The target is NAD(P)H-hydrate epimerase from Leuconostoc gelidum subsp. gasicomitatum.

Target sequence: MQLVTASEMQKIDTYTVNTIGMPQDVLIERAALSVIDVIGAGHFNLEHILVLAGLGNNGADGVAITRLLYAQGFNVSLQFVGNVSRAKESVQRQLAIIEKYGLVRSEKSDFNEATLIIDAIFGTGLNNLLPEGLQKMIKAANHIEKTVIAIDTPTGIDATTGEVRGAALKAHTTVTFGYNKIGLTRRVGGYLSGNVIVKDIGLLTPPDFSFSDTEENHSTKDV

The binder is a 119-residue nanobody, starting from: ELQLVESGGGLVQAGGSLTVSCAASGFKFRFSYTGWSRQAPGKERELVAAISVFGITNYADTVKGRFTISRDNAKNTLYLQMNSLKPEDTAMYYCAKNGGDGGPEFDYWGQGTQVTVSG

This is the structural model for those sequences.
């Protein structure tokens, strides 16, 4: 199985959307549907689902997942990490849709009531140390050992190196898209990612694409 | 407080049919991975049938085509319809619930209902 860096994954995403012209909301919907399939095939308690959404594309996936769960009659709460007025256009479009479904997002975290947490805060786009407030929230969630499904990558994991950027959520399952990431196969990043499931969402790799980190001996045999 | 109460067991002739049911309190079948296990005398408890939160069913090979798991969300009740019963189906039948932590194991059981197939 081919492993990619965060940069390589970004180039593949950009190629699919900008060069091929695949509408971004089609990729978001396919990503969200693939997560719903994983949830349905799993052994999770869906009595109270908490979706934590960031302001970037991972958050857009989170909002779409929330909509799909809400439409099926589940008790799902949507909470943003950060100022939602600064969210990317993809998040704003998904928010406009879910508001028409009648869902009102939550203003605060309540990990104690959640039976399942969907981590859609940061995926492969994590570049910097997490803000201190988010680090504290993550440490609290890990301490009480809540069941977490991470979208794309567990928040706080560098998708290339597997290093922790201040703190990282411990996921029971990570649903990642297109390709598995090198960082999710490393010792620490692999442990924190739990069961990594790679889903095809229609991403297209450029025909002449050169993978910069193509070792013959990959660190994981199964993804 | 979580409770699982099975009923509907009994003595039945080979080739016959029987429905067992499970009433739950403290949780909803709609939101949990649940199912039926059985334990024959001197044997280990084994999975019979399971139903996911989305209604996807799974059956042991020994009962496929003969047994049907279903649930009634309004009554919060789980069912197992058993047709074409064989003496090998004689066991204590347990209603079971997964703990919801991501693992495949059932963590909660009722006291069971006896099904005895003669002939």
């Amino acid at each position: 199985m081919q492993l990619v860096t965060a940069s390589e994954m970004q180039k593949i995403d950009t190629y699919t959307v900008n060069t091929i012209g695949m509408p971004q909301d089609v990729l978001i919907e396919r990503a969200a549907l693939s997560v719903i399939d994983v949830i349905g095939a799993g052994h999770f308690n869906l009595e109270h689902i908490l979706v934590l959404a960031g302001l970037g594309n991972n958050g857009a996936d989170g909002v779409a997942i929330t909509r799909l769960l809400y439409a099926q009659g589940f008790n799902v709460s949507l909470q943003f990490v950060g100022n939602v007025s600064r969210a990317k256009e993809s998040v704003q479009r998904q928010l406009a849709i879910i508001e028409k479904y009648g869902l009102v997002r939550s203003e605060k975290s309540d990990f104690n009531e959640a039976t399942l947490i969907i981590d859609a805060i940061f995926g492969t786009g994590l570049n910097n140390l997490l803000p201190e407030g988010l680090q504290k929230m993550i440490k609290a969630a890990n301490h009480i050992e809540k069941t977490v499904i991470a979208i794309d990558t567990p928040t706080g994991i560098d998708a290339t190196t597997g290093e922790v950027r201040g703190a990282a959520l411990k996921a029971h399952t990570t649903v990642t898209f297109g390709y598995n990431k090198i960082g999710l196969t490393r010792r620490v990043g692999g442990y924190l990612s739990g069961n990594v499931i790679v889903k095809d969402i229609g991403l297209l790799t450029p025909p002449d694409f050169s993978f910069s980190d193509t070792e013959e001996n990959h660190s994981t045999k199964d993804v | 407080e979580l409770q699982l109460v099975e009923s509907g067991g009994g003595l039945v002739q080979a080739g016959g049919s029987l429905t067992v049911s499970c009433a739950a309190s403290g949780f909803k079948f709609r939101f949990s991975y649940t199912g039926w296990s059985r334990q024959a005398p001197g044997k280990e408890r084994e999975l019979v049938a399971a139903i996911s939160v989305f209604g996807i069913t799974n059956y042991a090979d020994t009962v496929k085509g003969r047994f049907t798991i279903s649930r009634d969300n309004a009554k919060n009740t789980l069912y197992l319809q058993m047709n074409s019963l064989k003496p090998e189906d004689t066991a204590m039948y347990y209603c079971a619930k997964n703990g919801g932590d991501g693992g495949p194991e059932f963590d909660y059981w009722g006291q069971g209902t006896q099904v005895t197939v003669s002939g």

The target site comprises helix residues I36, I39, G40, L69 and Q72, the loop from H43 to E47, and loop residues F74, T147 and H172. Numbering runs sequentially along each chain, without an antibody scheme. All structures and binding changes here are computed, not measured in the lab. Each variant is made from and compared with the parent, the best design so far.

Problem: What does replacing G with S at binder position 100, in CDR3, do?

Solution: The variant is predicted to bind far worse and is dropped. G100 only grazes target H43, F44, N45 and T147, yet with serine no reliable complex is modelled. The loop may need glycine's small size or backbone freedom.

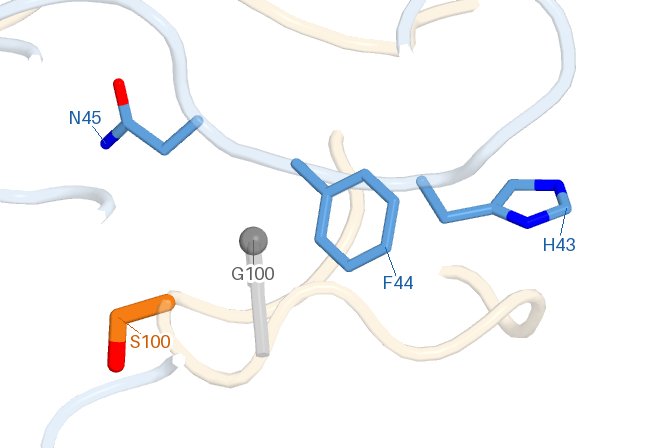
G to S at position 100, laid onto the parent's pose, with the old residue gray, the new orange, and target H43, F44 and N45 blue. Dashes in these pictures mark polar contacts in a single prediction; only those that persist from model to model count as bonds in the text.

Problem: What about F to I at position 31, in CDR1, with G to L at position 102, in CDR3?

Solution: The pair is strongly disfavored by the calculation, so the parent stays. F31 lies against target L46, E47 and F74, and F31 and G102 form backbone-to-backbone hydrogen bonds with target L46 and H43, respectively. The variant cannot be placed with confidence, and either replacement could be responsible.

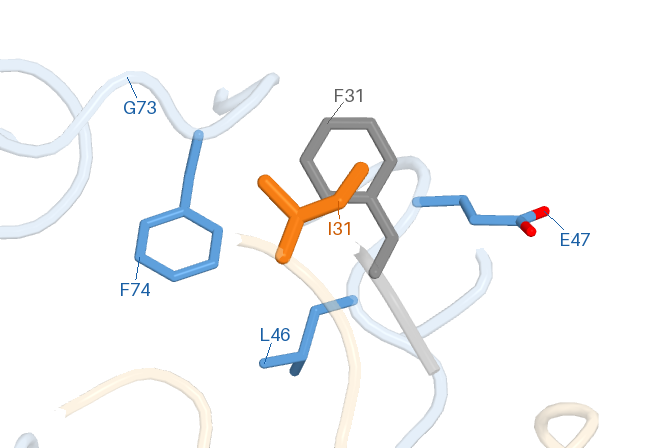
F to I at position 31, with target L46, E47, G73 and F74.

Problem: How does G to N at position 100 fare?

Solution: It is predicted to be highly deleterious and is discarded. Glycine's light contacts again give way to an uncertain binding geometry. Asparagine, like serine, is polar and fairly small, suggesting that even modest side chains fit poorly here.

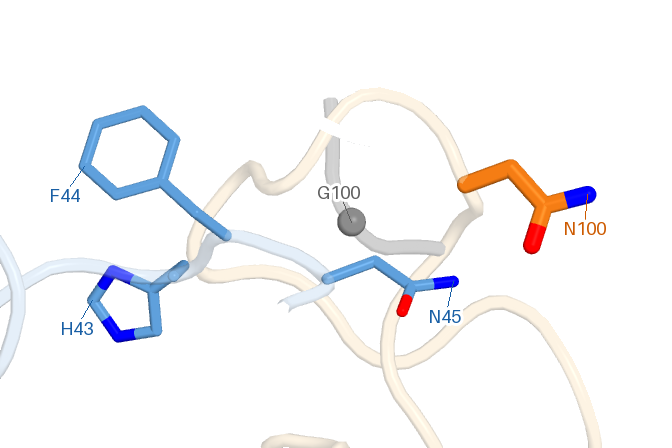
G to N at position 100, laid onto the parent's pose beside target H43, F44 and N45.

Problem: What follows from G to N at position 103, in CDR3?

Solution: This variant is predicted to bind more tightly and becomes the parent. G103 brushes target H43, while N103 brushes both H43 and H172. Elsewhere, binder V53 gains packing against target F74, and binder P104 against H43, so the benefit may come indirectly from how the loops settle.

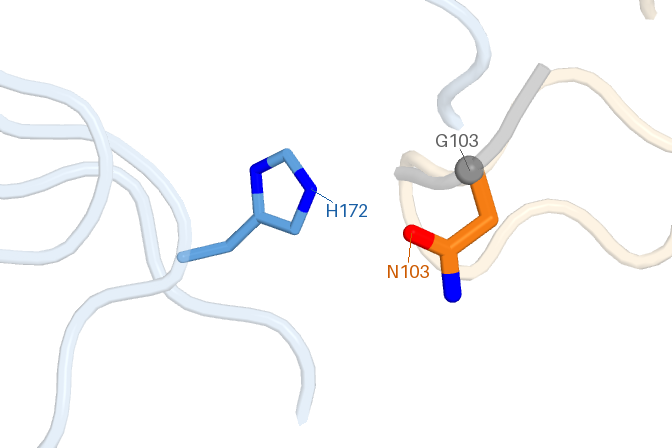
G to N at position 103, with target H172.

Problem: What happens with N to H at position 98 plus G to S at position 102, both in CDR3?

Solution: The combination is computed to be very unfavorable and is set aside. In the parent, N98 skims target H43, and the G102 backbone hydrogen-bonds to target H43 and H172. The variant has no dependable pose. Losing glycine may disturb those bonds, but its effect is not isolated.

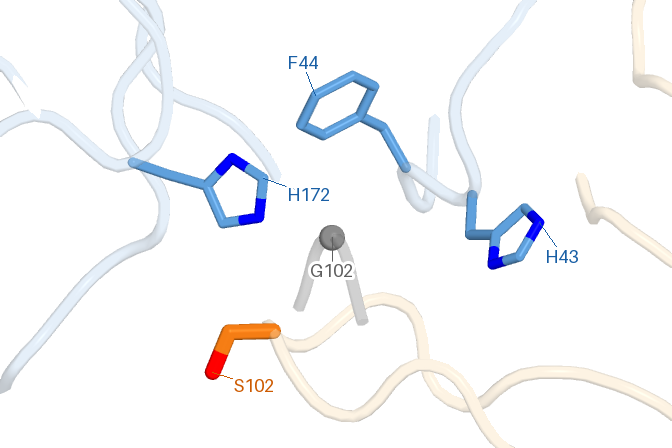
G to S at position 102, with target H43, F44 and H172.

Problem: What is the effect of K to F at position 97, in CDR3?

Solution: The variant is predicted to bind much more weakly and is not kept. K97 makes no lasting target contact, and F97 yields no reliable complex, so contacts do not explain the result.

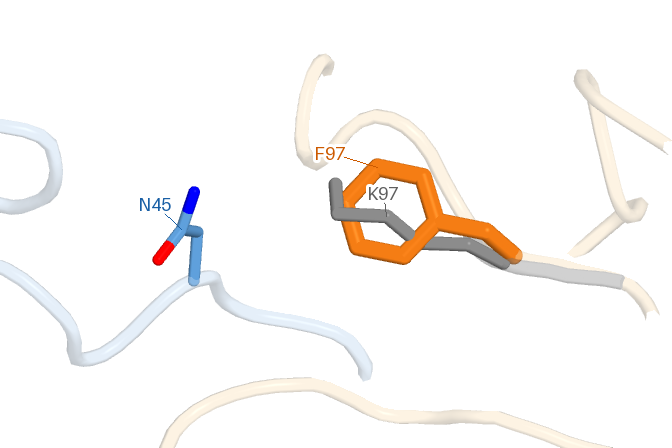
K to F at position 97, laid onto the parent's pose near target N45.

Problem: How does N to D at position 98 compare?

Solution: It is predicted to be neutral, and the parent stays. Where N98 hardly meets target H43, D98 packs against it and forms a hydrogen bond, as a carboxylate readily can with histidine. Binder V53 loses its packing with target F74, perhaps offsetting the gain.

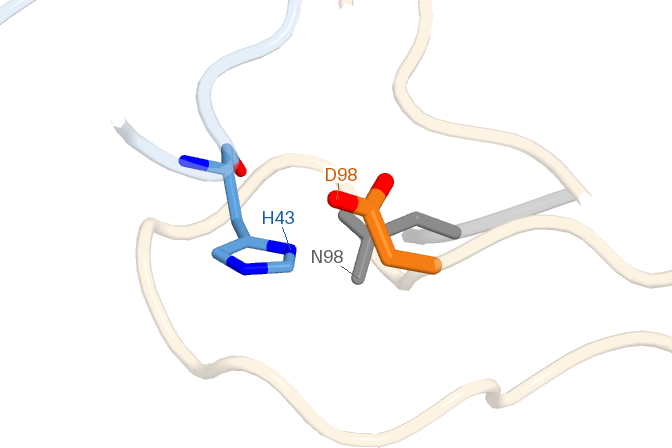
N to D at position 98, with target H43.

Problem: What does Y to A at position 33, in CDR1, do?

Solution: The calculation strongly disfavors it, so tyrosine remains. Y33 rests against target H43, whereas the alanine variant cannot be confidently positioned. A methyl group probably cannot replace the broad surface that an aromatic ring offers histidine.

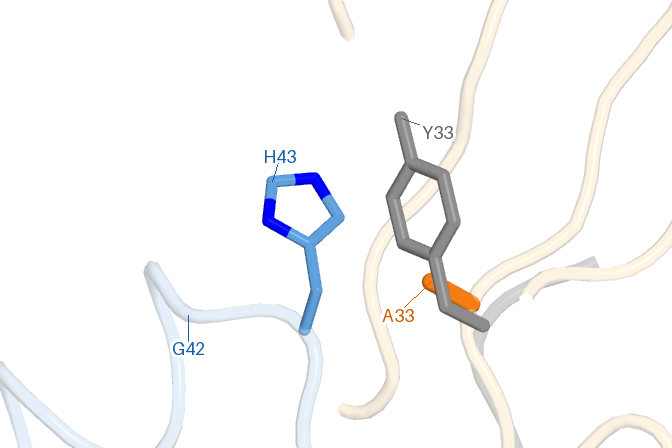
Y to A at position 33, with target G42 and H43.

Problem: What about F to Y at position 31 with D to N at position 101, in CDR3?

Solution: The pair is predicted to be beneficial, and both replacements carry forward. Y31 preserves the backbone bond to target L46 and the packing with L46, E47 and F74. N101 keeps aspartate's faint contacts with target H43, T147 and H172 and adds one with F44, while binder V53 loses its F74 packing. The added hydroxyl or the removed charge might help, but the contacts do not show which.

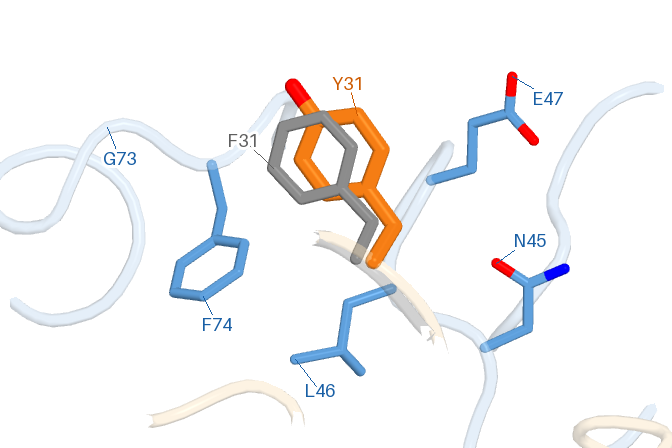
F to Y at position 31, with target N45, L46, E47, G73 and F74.

Problem: How does S to F at position 32, in CDR1, fare?

Solution: It is computed to be favorable, giving a new parent. Serine scarcely reaches target N45, whereas phenylalanine packs against it, plausibly because a flat ring can cover the amide. Binder F54 also gains contact with target I39.

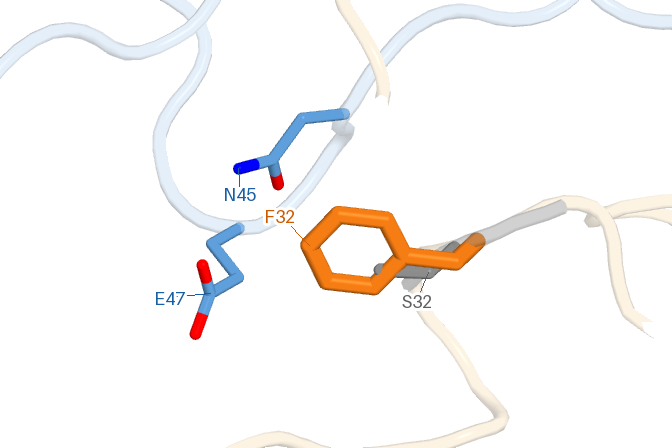
S to F at position 32, with target N45 and E47.

Problem: What happens with F to Y at position 54, in CDR2, and N to I at position 98?

Solution: This variant is predicted to bind worse and is dropped. F54 nestles among target I36, I39, G40, L46, Q72 and F74. Y54 adds a hydrogen bond to Q72 but loses I39 and L46, while I98 packs against target H43 just as N98 now does. A hydroxyl may suit the largely hydrophobic patch poorly, though isoleucine could also contribute.

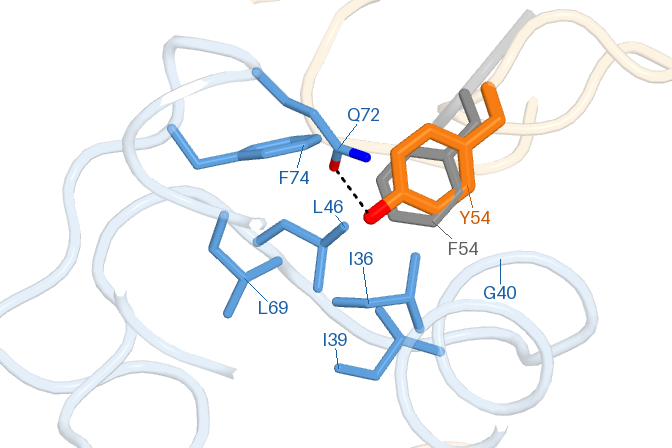
F to Y at position 54, with target residues including I36, I39, L46, Q72 and F74.

Problem: What follows from F to Q at position 32 with P to Y at position 104, in CDR3?

Solution: Together they are predicted to be strongly deleterious, and neither is kept. Q32 retains the packing with target N45 and adds a hydrogen bond, and Y104, like proline, lies against target H43. Binder V53 regains target F74, but binder F54 loses I39. Losing the aromatic surface at 32 or proline's rigidity may outweigh the new bond.

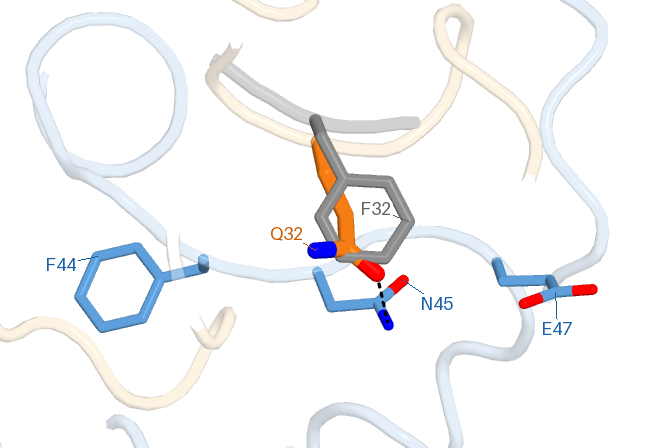
F to Q at position 32, with target F44, N45 and E47.

Problem: How does R to H at position 30, in CDR1, combine with G to A at position 100?

Solution: The variant is predicted to bind far more weakly, so the parent stands. H30 still contacts target F74 but lacks the longer arginine's hydrogen bond to the Q72 backbone. In this parent, G100 bonds backbone to backbone with target N45, whereas A100 merely grazes H43. Either loss may matter, despite a new bond from binder N98 to the H43 backbone.

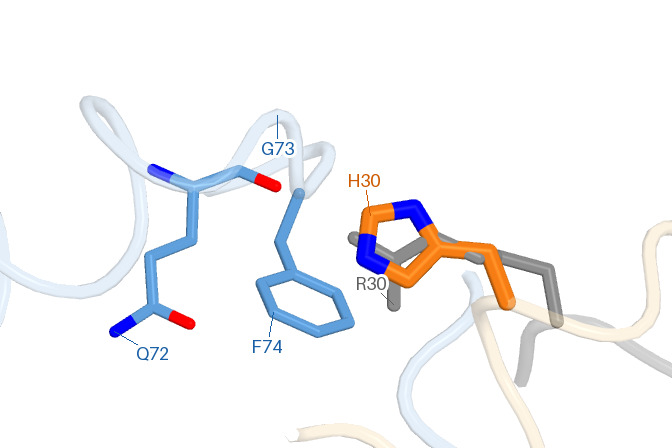
R to H at position 30, with target Q72, G73 and F74.

Problem: What about F to L at position 54 with G to S at position 100?

Solution: The pair is heavily disfavored by the calculation and is discarded. The smaller leucine keeps target I36, G40 and F74 but loses I39, L46 and Q72. S100 gives up the bond to target N45 and only brushes H43. Binder S52 gains a hydrogen bond to the target G40 backbone, and binder N98 trades its H43 packing for a bond to that residue's backbone. Serine alone is very unfavorable in an earlier parent, so leucine's share is unclear.

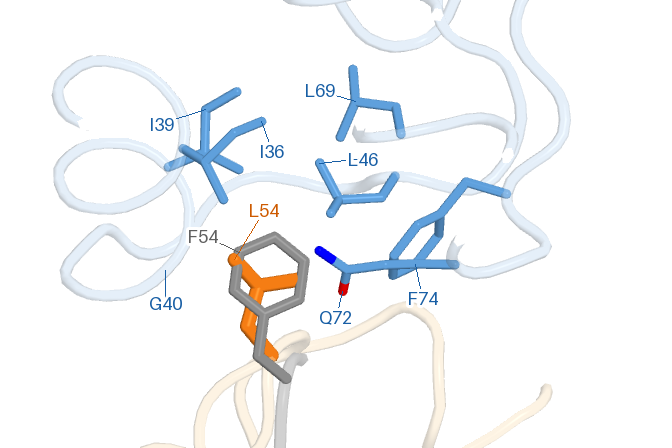
F to L at position 54, with target residues including I36, I39, L46, Q72 and F74.

The best design carries Y31, F32, N101 and N103 and is predicted to bind far better than the start: ELQLVESGGGLVQAGGSLTVSCAASGFKFRYFYTGWSRQAPGKERELVAAISVFGITNYADTVKGRFTISRDNAKNTLYLQMNSLKPEDTAMYYCAKNGGNGNPEFDYWGQGTQVTVSG

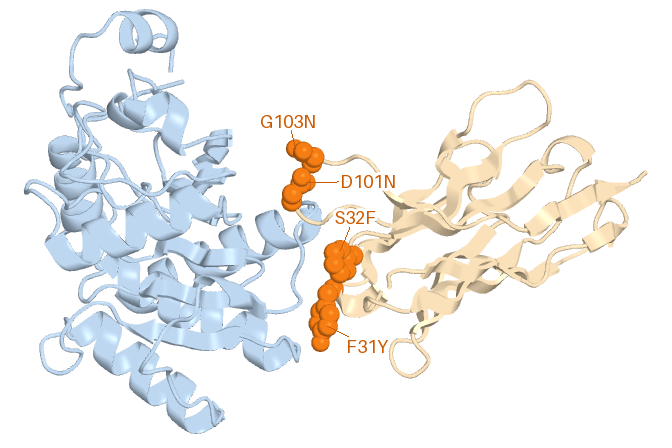
The final complex, with the target pale blue, the binder pale orange and side chains that differ from the start as orange spheres.

Against this target, the predictions favor aromatic packing combined with backbone hydrogen bonds. Binder F54 covers the hydrophobic patch around target I36, I39, L46 and F74, with V53 alongside on L46. In CDR1, R30 reaches the target Q72 backbone, while rings at 31, 32 and 33 meet target L46, N45 and H43, respectively. The backbones of binder Y31, G100 and G102 bond to those same three residues, and binder N98 and P104 add packing around H43.

The predictions also favor asparagine at 103 and, as a pair, Y31 with N101. They argue against replacing G100, trimming Y33 to alanine or exchanging K97 for phenylalanine. Keeping R30, F54, G102 and P104 looks prudent, though that evidence comes only from paired replacements. An extra hydrogen bond does not by itself ensure better predicted binding.